Designing a minibinder against a bacterial cytoplasmic protein

The target, a bacterial cytoplasmic protein or possibly one domain of it: MVIGLCRLELLLHGNYSLKGKRQVVKSVVERARQRFNISIAEVEDQDLWQKAVLGICTVSNDRQRVNSILDQVLNFIENTNLAEVTDSQIEIMNV

The starting minibinder: SEQRKRLSRRYAGMVEKGKETVARWVEGDPRAAEELRNRYRSAVNFFRNKANSVEPEVLPAFEENARRILAFLEELARAAEAGDPEGARRVVLQ

Structure prediction before any mutation:
Amino acid sequence: MVIGLCRLELLLHGNYSLKGKRQVVKSVVERARQRFNISIAEVEDQDLWQKAVLGICTVSNDRQRVNSILDQVLNFIENTNLAEVTDSQIEIMNV
Amino acid sequence: SEQRKRLSRRYAGMVEKGKETVARWVEGDPRAAEELRNRYRSAVNFFRNKANSVEPEVLPAFEENARRILAFLEELARAAEAGDPEGARRVVLQ
């Protein structure tokens, strides 16, 4: 069984409220969840206005499939233009 | 271009995160060595996949930064494999 994890850091340019951040994060999460068979949530820095940290995971029997899904999710999030991806860390584990 | 600016921030971030992880490793963080290995692998995936969408005017800088950053992170990952935090620190101080 293969698990893929991604820790993603987002920068929200020009956001000056926690409410505004939550709306952007919710939109990104919901759009990604609709397109991909993943679990995704904000996992750190919930109190910061201009930074969000998302956790993403998926499962498969194939490391190449897991890597492909996570790469597609990252590209999708970048192409929303709702926030800038400033860091990503992918880990693929056989369990 | 907007892509050039976003990539420039990403390049700086990769280097900064690598340096911060080495500092944590030197200070005894038990997870830092694994994180250094993950950062190298994640950077390889990033540059390989991002190459498909880089604008022509950005491509020369992208390739130069990919070469430089991957070499840097690979040295850190090799130090992590060797259990050699002083080796990683020397790479950072270059």
């Amino acid at each position: 069984m293969v698990i893929g994890l991604c820790r993603l850091e987002l920068l929200l340019h020009g956001n000056y409220s926690l409410k505004g951040k939550r709306q952007v994060v919710k939109s990104v999460v919901e759009r990604a969840r609709q397109r991909f068979n993943i679990s995704i949530a904000e996992v750190e820095d919930q109190d910061l206005w201009q930074k969000a940290v998302l956790g993403i995971c998926t499962v498969s029997n194939d490391r190449q499939r897991v890597n492909s899904i996570l790469d597609q999710v990252l590209n999708f999030i970048e192409n929303t233009n709702l926030a800038e991806v400033t860091d990503s860390q992918i880990e693929i584990m056989n369990v | 271009s907007e892509q050039r600016k976003r990539l420039s921030r990403r390049y700086a971030g990769m280097v900064e995160k690598g340096k911060e992880t080495v500092a944590r490793w030197v200070e005894g963080d038990p997870r830092a060595a694994e994180e250094l290995r993950n950062r190298y692998r994640s950077a390889v995936n990033f540059f390989r996949n991002k190459a498909n969408s880089v604008e022509p005017e950005v491509l020369p800088a992208f390739e130069e930064n990919a070469r430089r950053i991957l070499a840097f992170l690979e040295e850190l990952a090799r130090a992590a494999e060797a259990g050699d935090p002083e080796g990683a620190r020397r790479v950072v101080l270059q």

All structures and effects on binding described here are computed predictions rather than measurements.

1. The first step is Asn45→Lys in the binder's second helix, where the asparagine hydrogen-bonds to the target's Asn67. This is predicted to weaken binding greatly. The variant cannot be placed on the target with confidence, so its contacts are unknown. A short, neutral amide probably fits here in a way that a long, charged side chain does not. The starting sequence remains the working design.

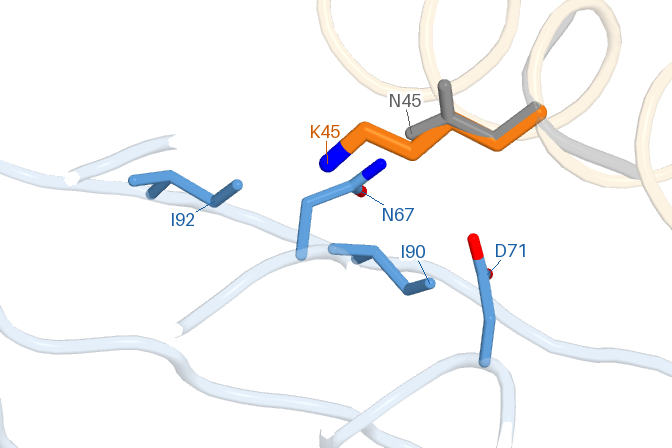
Asn45→Lys overlaid on the earlier design's pose near target Asn67, Asp71, Ile90 and Ile92, with the old side chain gray, the new one orange and target residues blue. Each close-up shows one of several predicted models, with close polar atoms joined by dashes; the text follows the consensus of the predictions, so the two can differ.

2. Arg39→Gln changes a second-helix residue that forms a salt bridge with target Asp87 and hydrogen-bonds to Gln89, though it also lies near the target's positive Arg7. The replacement is predicted to weaken binding, and Arg39 stays. Glutamine only grazes Gln89, while binder Lys17 picks up a salt bridge with Asp87. Arginine's own contacts seem to be worth more than relief from the nearby like charge.

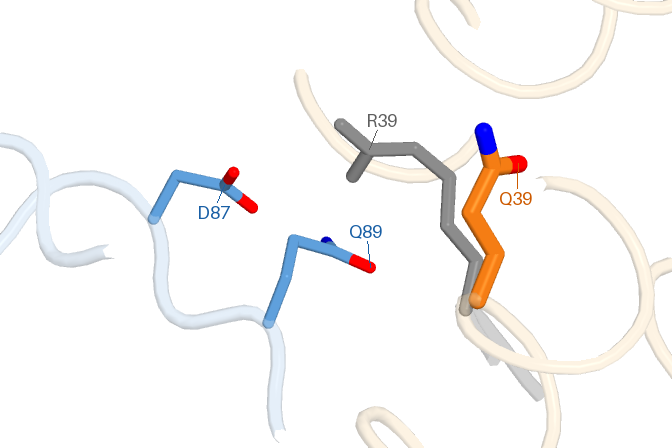
Arg39→Gln beside target Asp87 and Gln89.

3. In the first helix, Arg10→Asn replaces a side chain that pairs with target Glu78, rests against Thr86 and Asp87, and hydrogen-bonds to Ser88. Predicted binding falls sharply, so the replacement is dropped. No reliable bound arrangement emerges. Asparagine can make hydrogen bonds, but it probably lacks the reach and charge to link the target's helix and strand as arginine does.

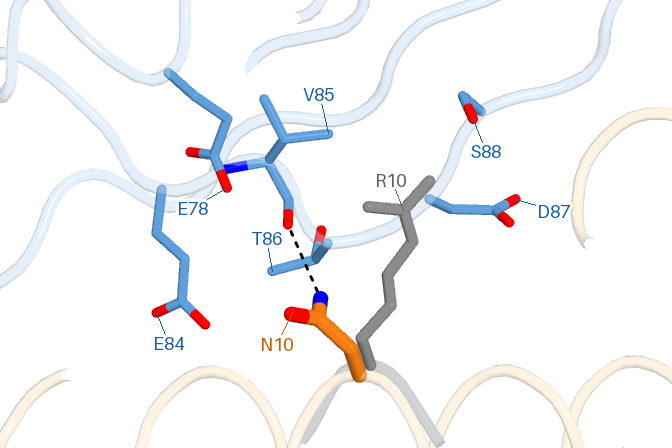
Arg10→Asn with target Glu78 and the stretch from Glu84 to Ser88.

4. Arg10→Ser puts a small hydroxyl side chain in place of the same arginine, with its contacts to target Glu78, Thr86, Asp87 and Ser88. This too is predicted to weaken binding severely, and Arg10 is kept. The modelled complex is again uncertain. Serine presumably leaves most of the arginine's space empty and offers the acidic surroundings no countercharge.

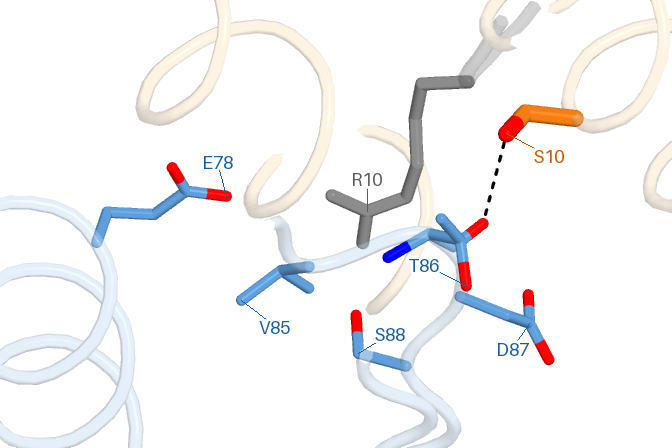
Arg10→Ser with target Glu78 and Val85 through Ser88.

5. Lys17→Glu reverses a charge in the first helix. The lysine forms a salt bridge with target Glu9 and lies against Asp87, with the target's Arg7 and Lys51 also close. Much weaker binding is predicted, and the working design keeps its lysine. There is no trustworthy pose to inspect, but glutamate would probably face repulsion from Glu9 and Asp87 that the positive neighbors cannot offset.

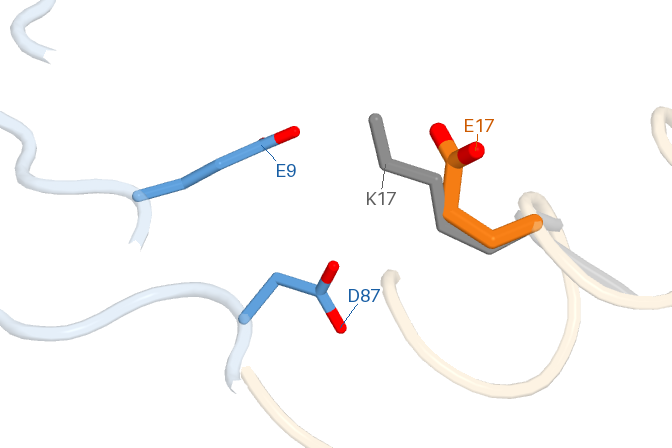
Lys17→Glu superimposed on the earlier design's pose, near target Glu9 and Asp87.

6. Next comes Asn49→Arg in the second helix, where asparagine touches and hydrogen-bonds to target Asp71. The replacement is predicted to strengthen binding greatly and enters the working design. Arg49 stretches along the target helix over Asp71, Leu74 and Asn75, hydrogen-bonding to Asn75 and forming a salt bridge with Glu78. Its binder neighbor Arg48 now pairs with Asp71. The likely advantage is that arginine's long stem covers surface while its tip reaches polar partners too distant for asparagine.

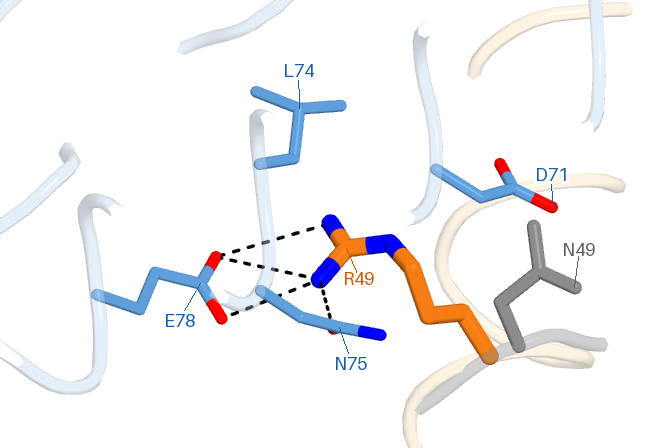
Asn49→Arg alongside target Asp71, Leu74, Asn75 and Glu78.

7. Leu59→Lys alters a third-helix residue with no lasting contact to the target. Binding is predicted to weaken, so leucine stays. Lysine makes no lasting contact either, but the interface shifts: among other changes, binder Arg49 loses its contact with Leu74 and its hydrogen bond to Asn75, while gaining a salt bridge with Asp71. Direct contacts do not explain the result; leucine may help hold the binder's helices in place.

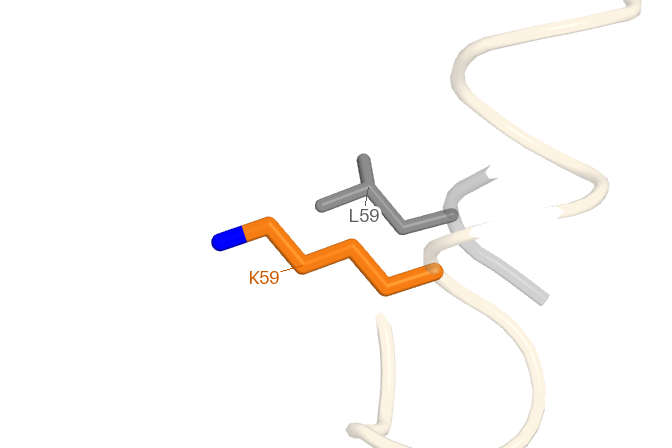
Leu59→Lys, with no target residue near enough to be drawn.

8. Ser53→Gln lengthens a residue in the loop after the second helix, where serine has no steady partner on the target. The prediction is stronger binding, and Gln53 joins Arg49 in the working design. The new amide hydrogen-bonds to target Asn75. Its extra length probably bridges a gap that serine cannot, adding to the contacts on the target helix.

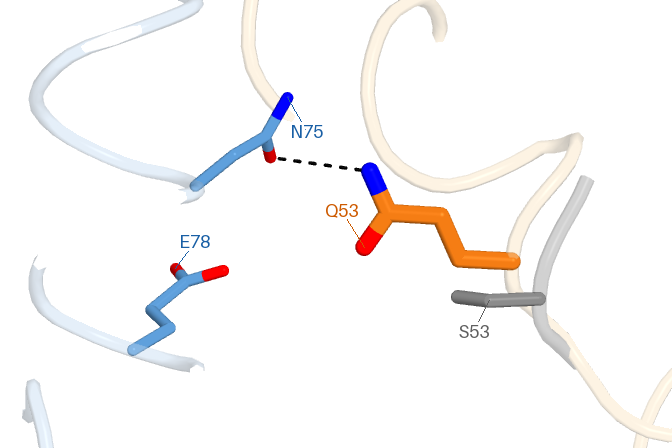
Ser53→Gln near target Asn75 and Glu78.

9. Arg10→Leu tries a hydrophobic side chain. In the current working design, this arginine lies against target Thr86 and Asp87 and hydrogen-bonds to Ser88, without a steady bridge to Glu78. Predicted binding is far weaker, and the replacement is discarded. The variant has no dependable placement on the target. Nonpolar bulk is apparently no substitute for a long side chain with a charged, hydrogen-bonding tip.

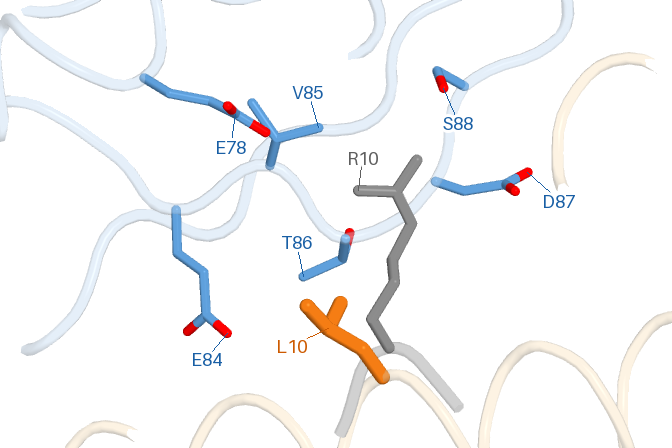
Arg10→Leu with target Glu78 and Glu84 through Ser88.

10. Asn38→Pro falls within the second helix, at a residue that sits against target Glu91. It is predicted to weaken binding substantially, so Asn38 remains. Proline makes only glancing contact with Glu91, and binder Glu34 is no longer close to that residue. Because proline lacks the backbone NH needed for helical hydrogen bonding, it likely distorts a helix that carries much of the interface.

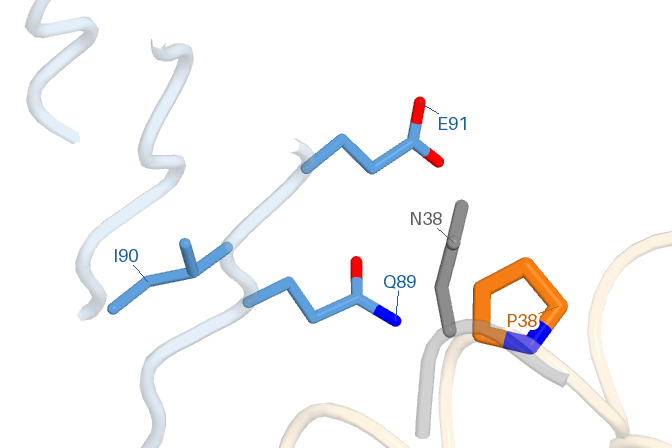
Asn38→Pro opposite target Gln89, Ile90 and Glu91.

11. Arg49→Gln revisits the arginine that covers target Asp71, Leu74 and Asn75, hydrogen-bonds to Asn75 and pairs with Glu78. A large loss of binding is predicted, and Arg49 is retained. Glutamine touches only Asp71, the same partner the original asparagine had. With both amides falling short, this position seems to need arginine's length, its charge, or both.

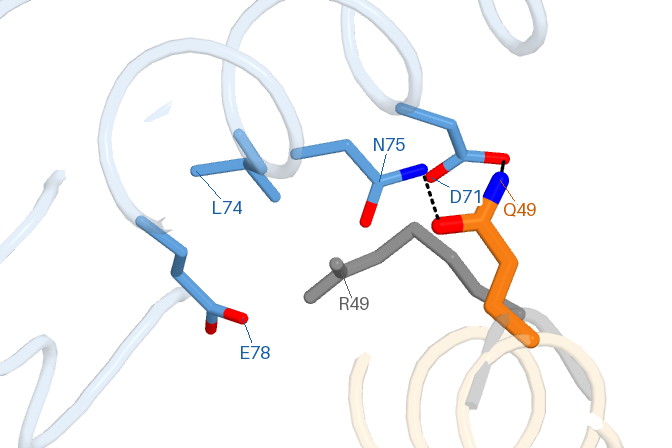
Arg49→Gln alongside target Asp71, Leu74, Asn75 and Glu78.

12. Arg9→Met exchanges a first-helix arginine, salt-bridged to target Glu84, for a long but uncharged residue. The change is predicted to weaken binding markedly and is not carried forward. Methionine finds no steady partner. Binder Arg6 also leaves Glu84, and Arg10 loses its contact with Asp87 and hydrogen bond to Ser88, although Arg49 gains a bridge to Asp71. The Glu84 pairing may therefore anchor this whole part of the first helix.

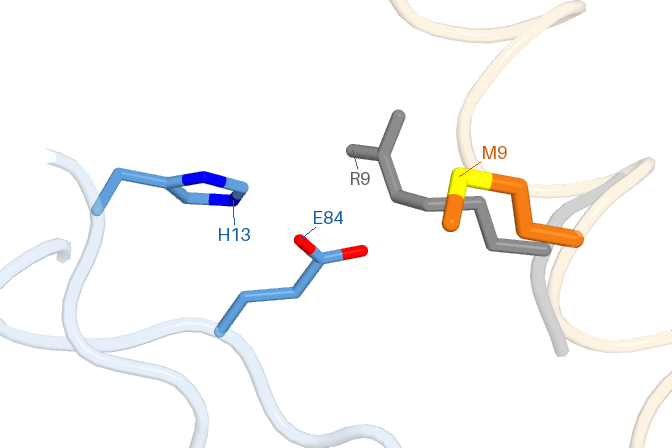
Arg9→Met near target His13 and Glu84.

13. Arg48→His replaces the second-helix residue that has paired with target Asp71 since step 6. Predicted binding weakens, and the working design is unchanged. Histidine, shorter and mostly neutral, makes no lasting contact. Binder Arg49 also loses Leu74 and its hydrogen bond to Asn75. New contacts elsewhere, including binder Glu35 with target Gln89 and binder Asn38 with target Ile90, apparently fail to make up for the losses along the target helix.

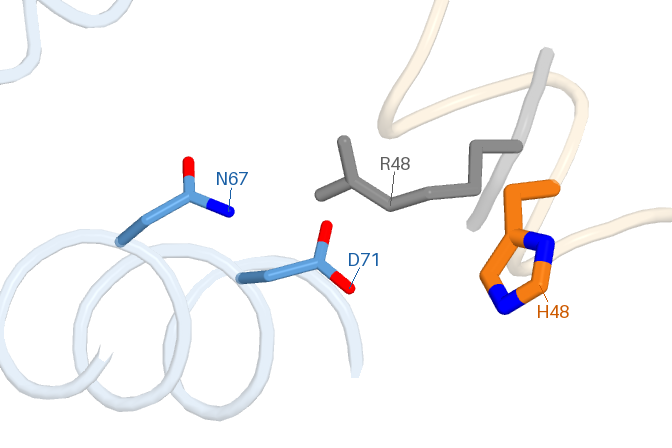
Arg48→His near target Asn67 and Asp71.

14. Glu34→Ile removes a second-helix negative charge that lies close to the target's likewise negative Glu91. Predicted binding is essentially unchanged, and Glu34 stays. Isoleucine just brushes Glu91, which now forms a salt bridge with binder Arg31. Elsewhere, binder Arg10 trades partners, Arg39 loses some contact with Gln89, and Arg49 comes off Leu74. These gains and losses may cancel, or the original repulsion may simply matter little.

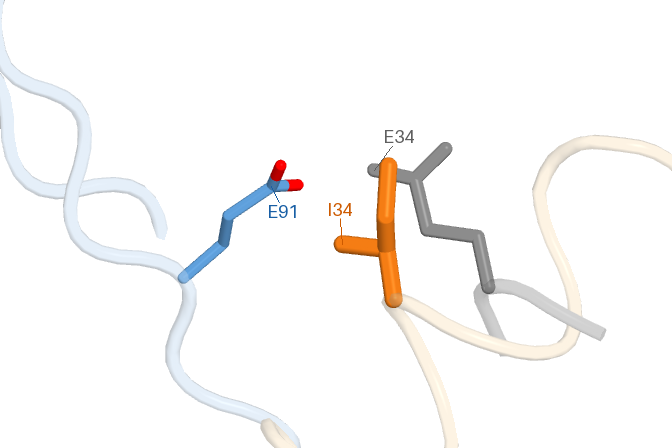
Glu34→Ile beside target Glu91.

15. Arg41→Phe puts an aromatic ring on the second helix, in place of an arginine with no stable target contact. This is predicted to strengthen binding, and the working design takes it on. Phe41 settles against target Ile90 and Ile92. These alternate residues of a strand present a hydrophobic patch, and covering it is the likely benefit. Removing a positive charge from the vicinity of target Arg63 may also help.

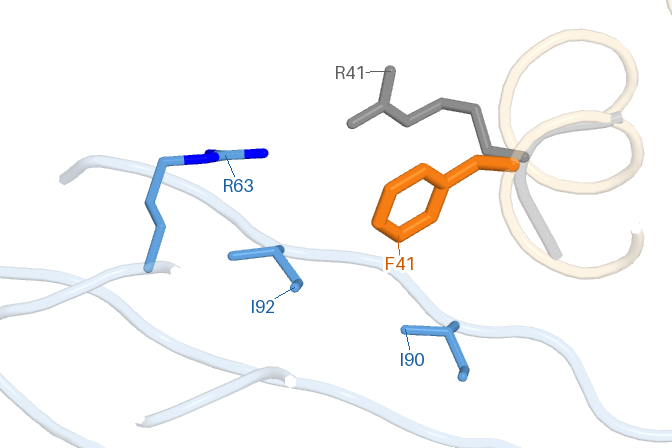
Arg41→Phe with target Arg63, Ile90 and Ile92.

16. Arg10→His offers a polar ring where arginine contacts target Thr86 and Asp87 and hydrogen-bonds to Ser88. Binding is predicted to weaken greatly, so Arg10 stays. Histidine touches Val85 and Thr86 and hydrogen-bonds to the Val85 backbone, but misses Asp87 and Ser88. Like asparagine, serine and leucine, it is shorter than arginine and lacks a permanent positive charge, and either shortcoming could be responsible.

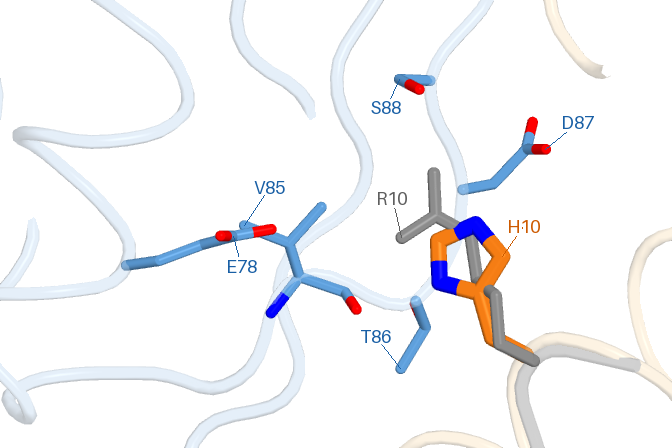
Arg10→His with target Glu78 and Val85 through Ser88.

17. Ser42→Leu enlarges a second-helix residue that rests against target Gln89 and hydrogen-bonds to the backbone of Ile90. The prediction is much weaker binding, and serine is kept. Leucine touches Ser88, Gln89 and Ile90 but cannot make that side-chain hydrogen bond. Binder Asn38 takes up the Ile90 backbone instead, while Phe41 loses Ile90 and Arg10 loses Asp87 and its bond to Ser88. The extra bulk probably pries neighboring contacts apart.

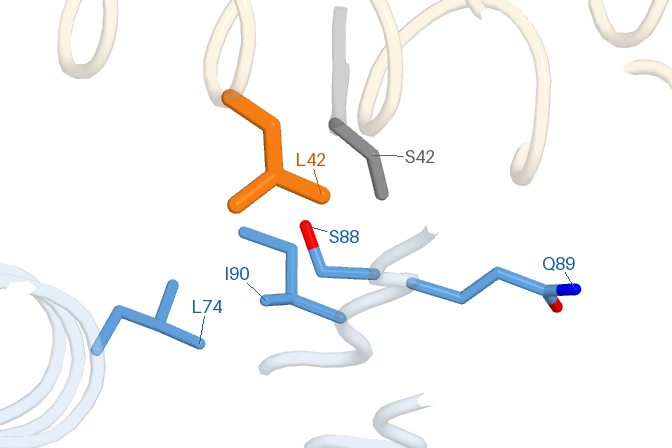
Ser42→Leu among target Leu74, Ser88, Gln89 and Ile90.

The best design overall is the one from step 15, carrying Asn49→Arg, Ser53→Gln and Arg41→Phe. It has a confidently modelled interface and is predicted to bind far more strongly than the start.

Its sequence: SEQRKRLSRRYAGMVEKGKETVARWVEGDPRAAEELRNRYFSAVNFFRRKANQVEPEVLPAFEENARRILAFLEELARAAEAGDPEGARRVVLQ

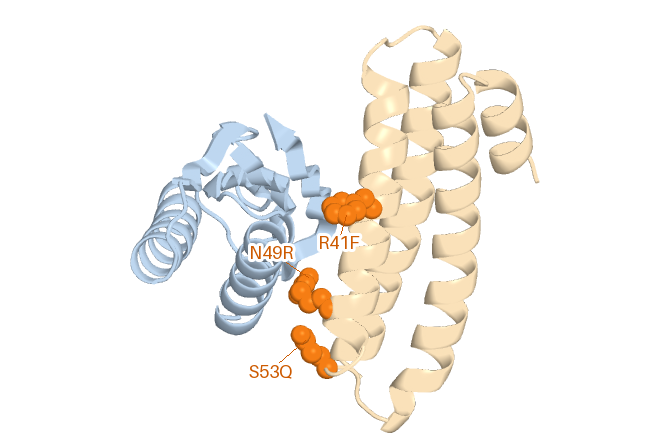
The whole final complex, with the target pale blue, the binder pale orange and the side chains that differ from the start as orange spheres.

For this target, the predictions favor long, positive binder side chains facing its acidic residues: Arg9 at Glu84, Arg10 along Thr86 to Ser88, Lys17 at Glu9, Arg39 at Asp87, and Arg49 reaching over the helix to Glu78. Arg48 is also preferred to histidine, although its bridge to Asp71 does not persist in the final model. The target's Ile90 and Ile92 patch suits a hydrophobic ring at binder position 41. Neutral polar residues of the right length complete the interface, with Ser42 at the Ile90 backbone, Asn45 at Asn67 and Gln53 at Asn75.

The predicted gains come from reaching nearby target surface from positions that made little or no use of it. The predictions argue against shortening, neutralizing or reversing the positive anchors, putting larger residues at positions 42 and 45, placing proline in the second helix, or adding charge at Leu59, even though that residue lies away from the target.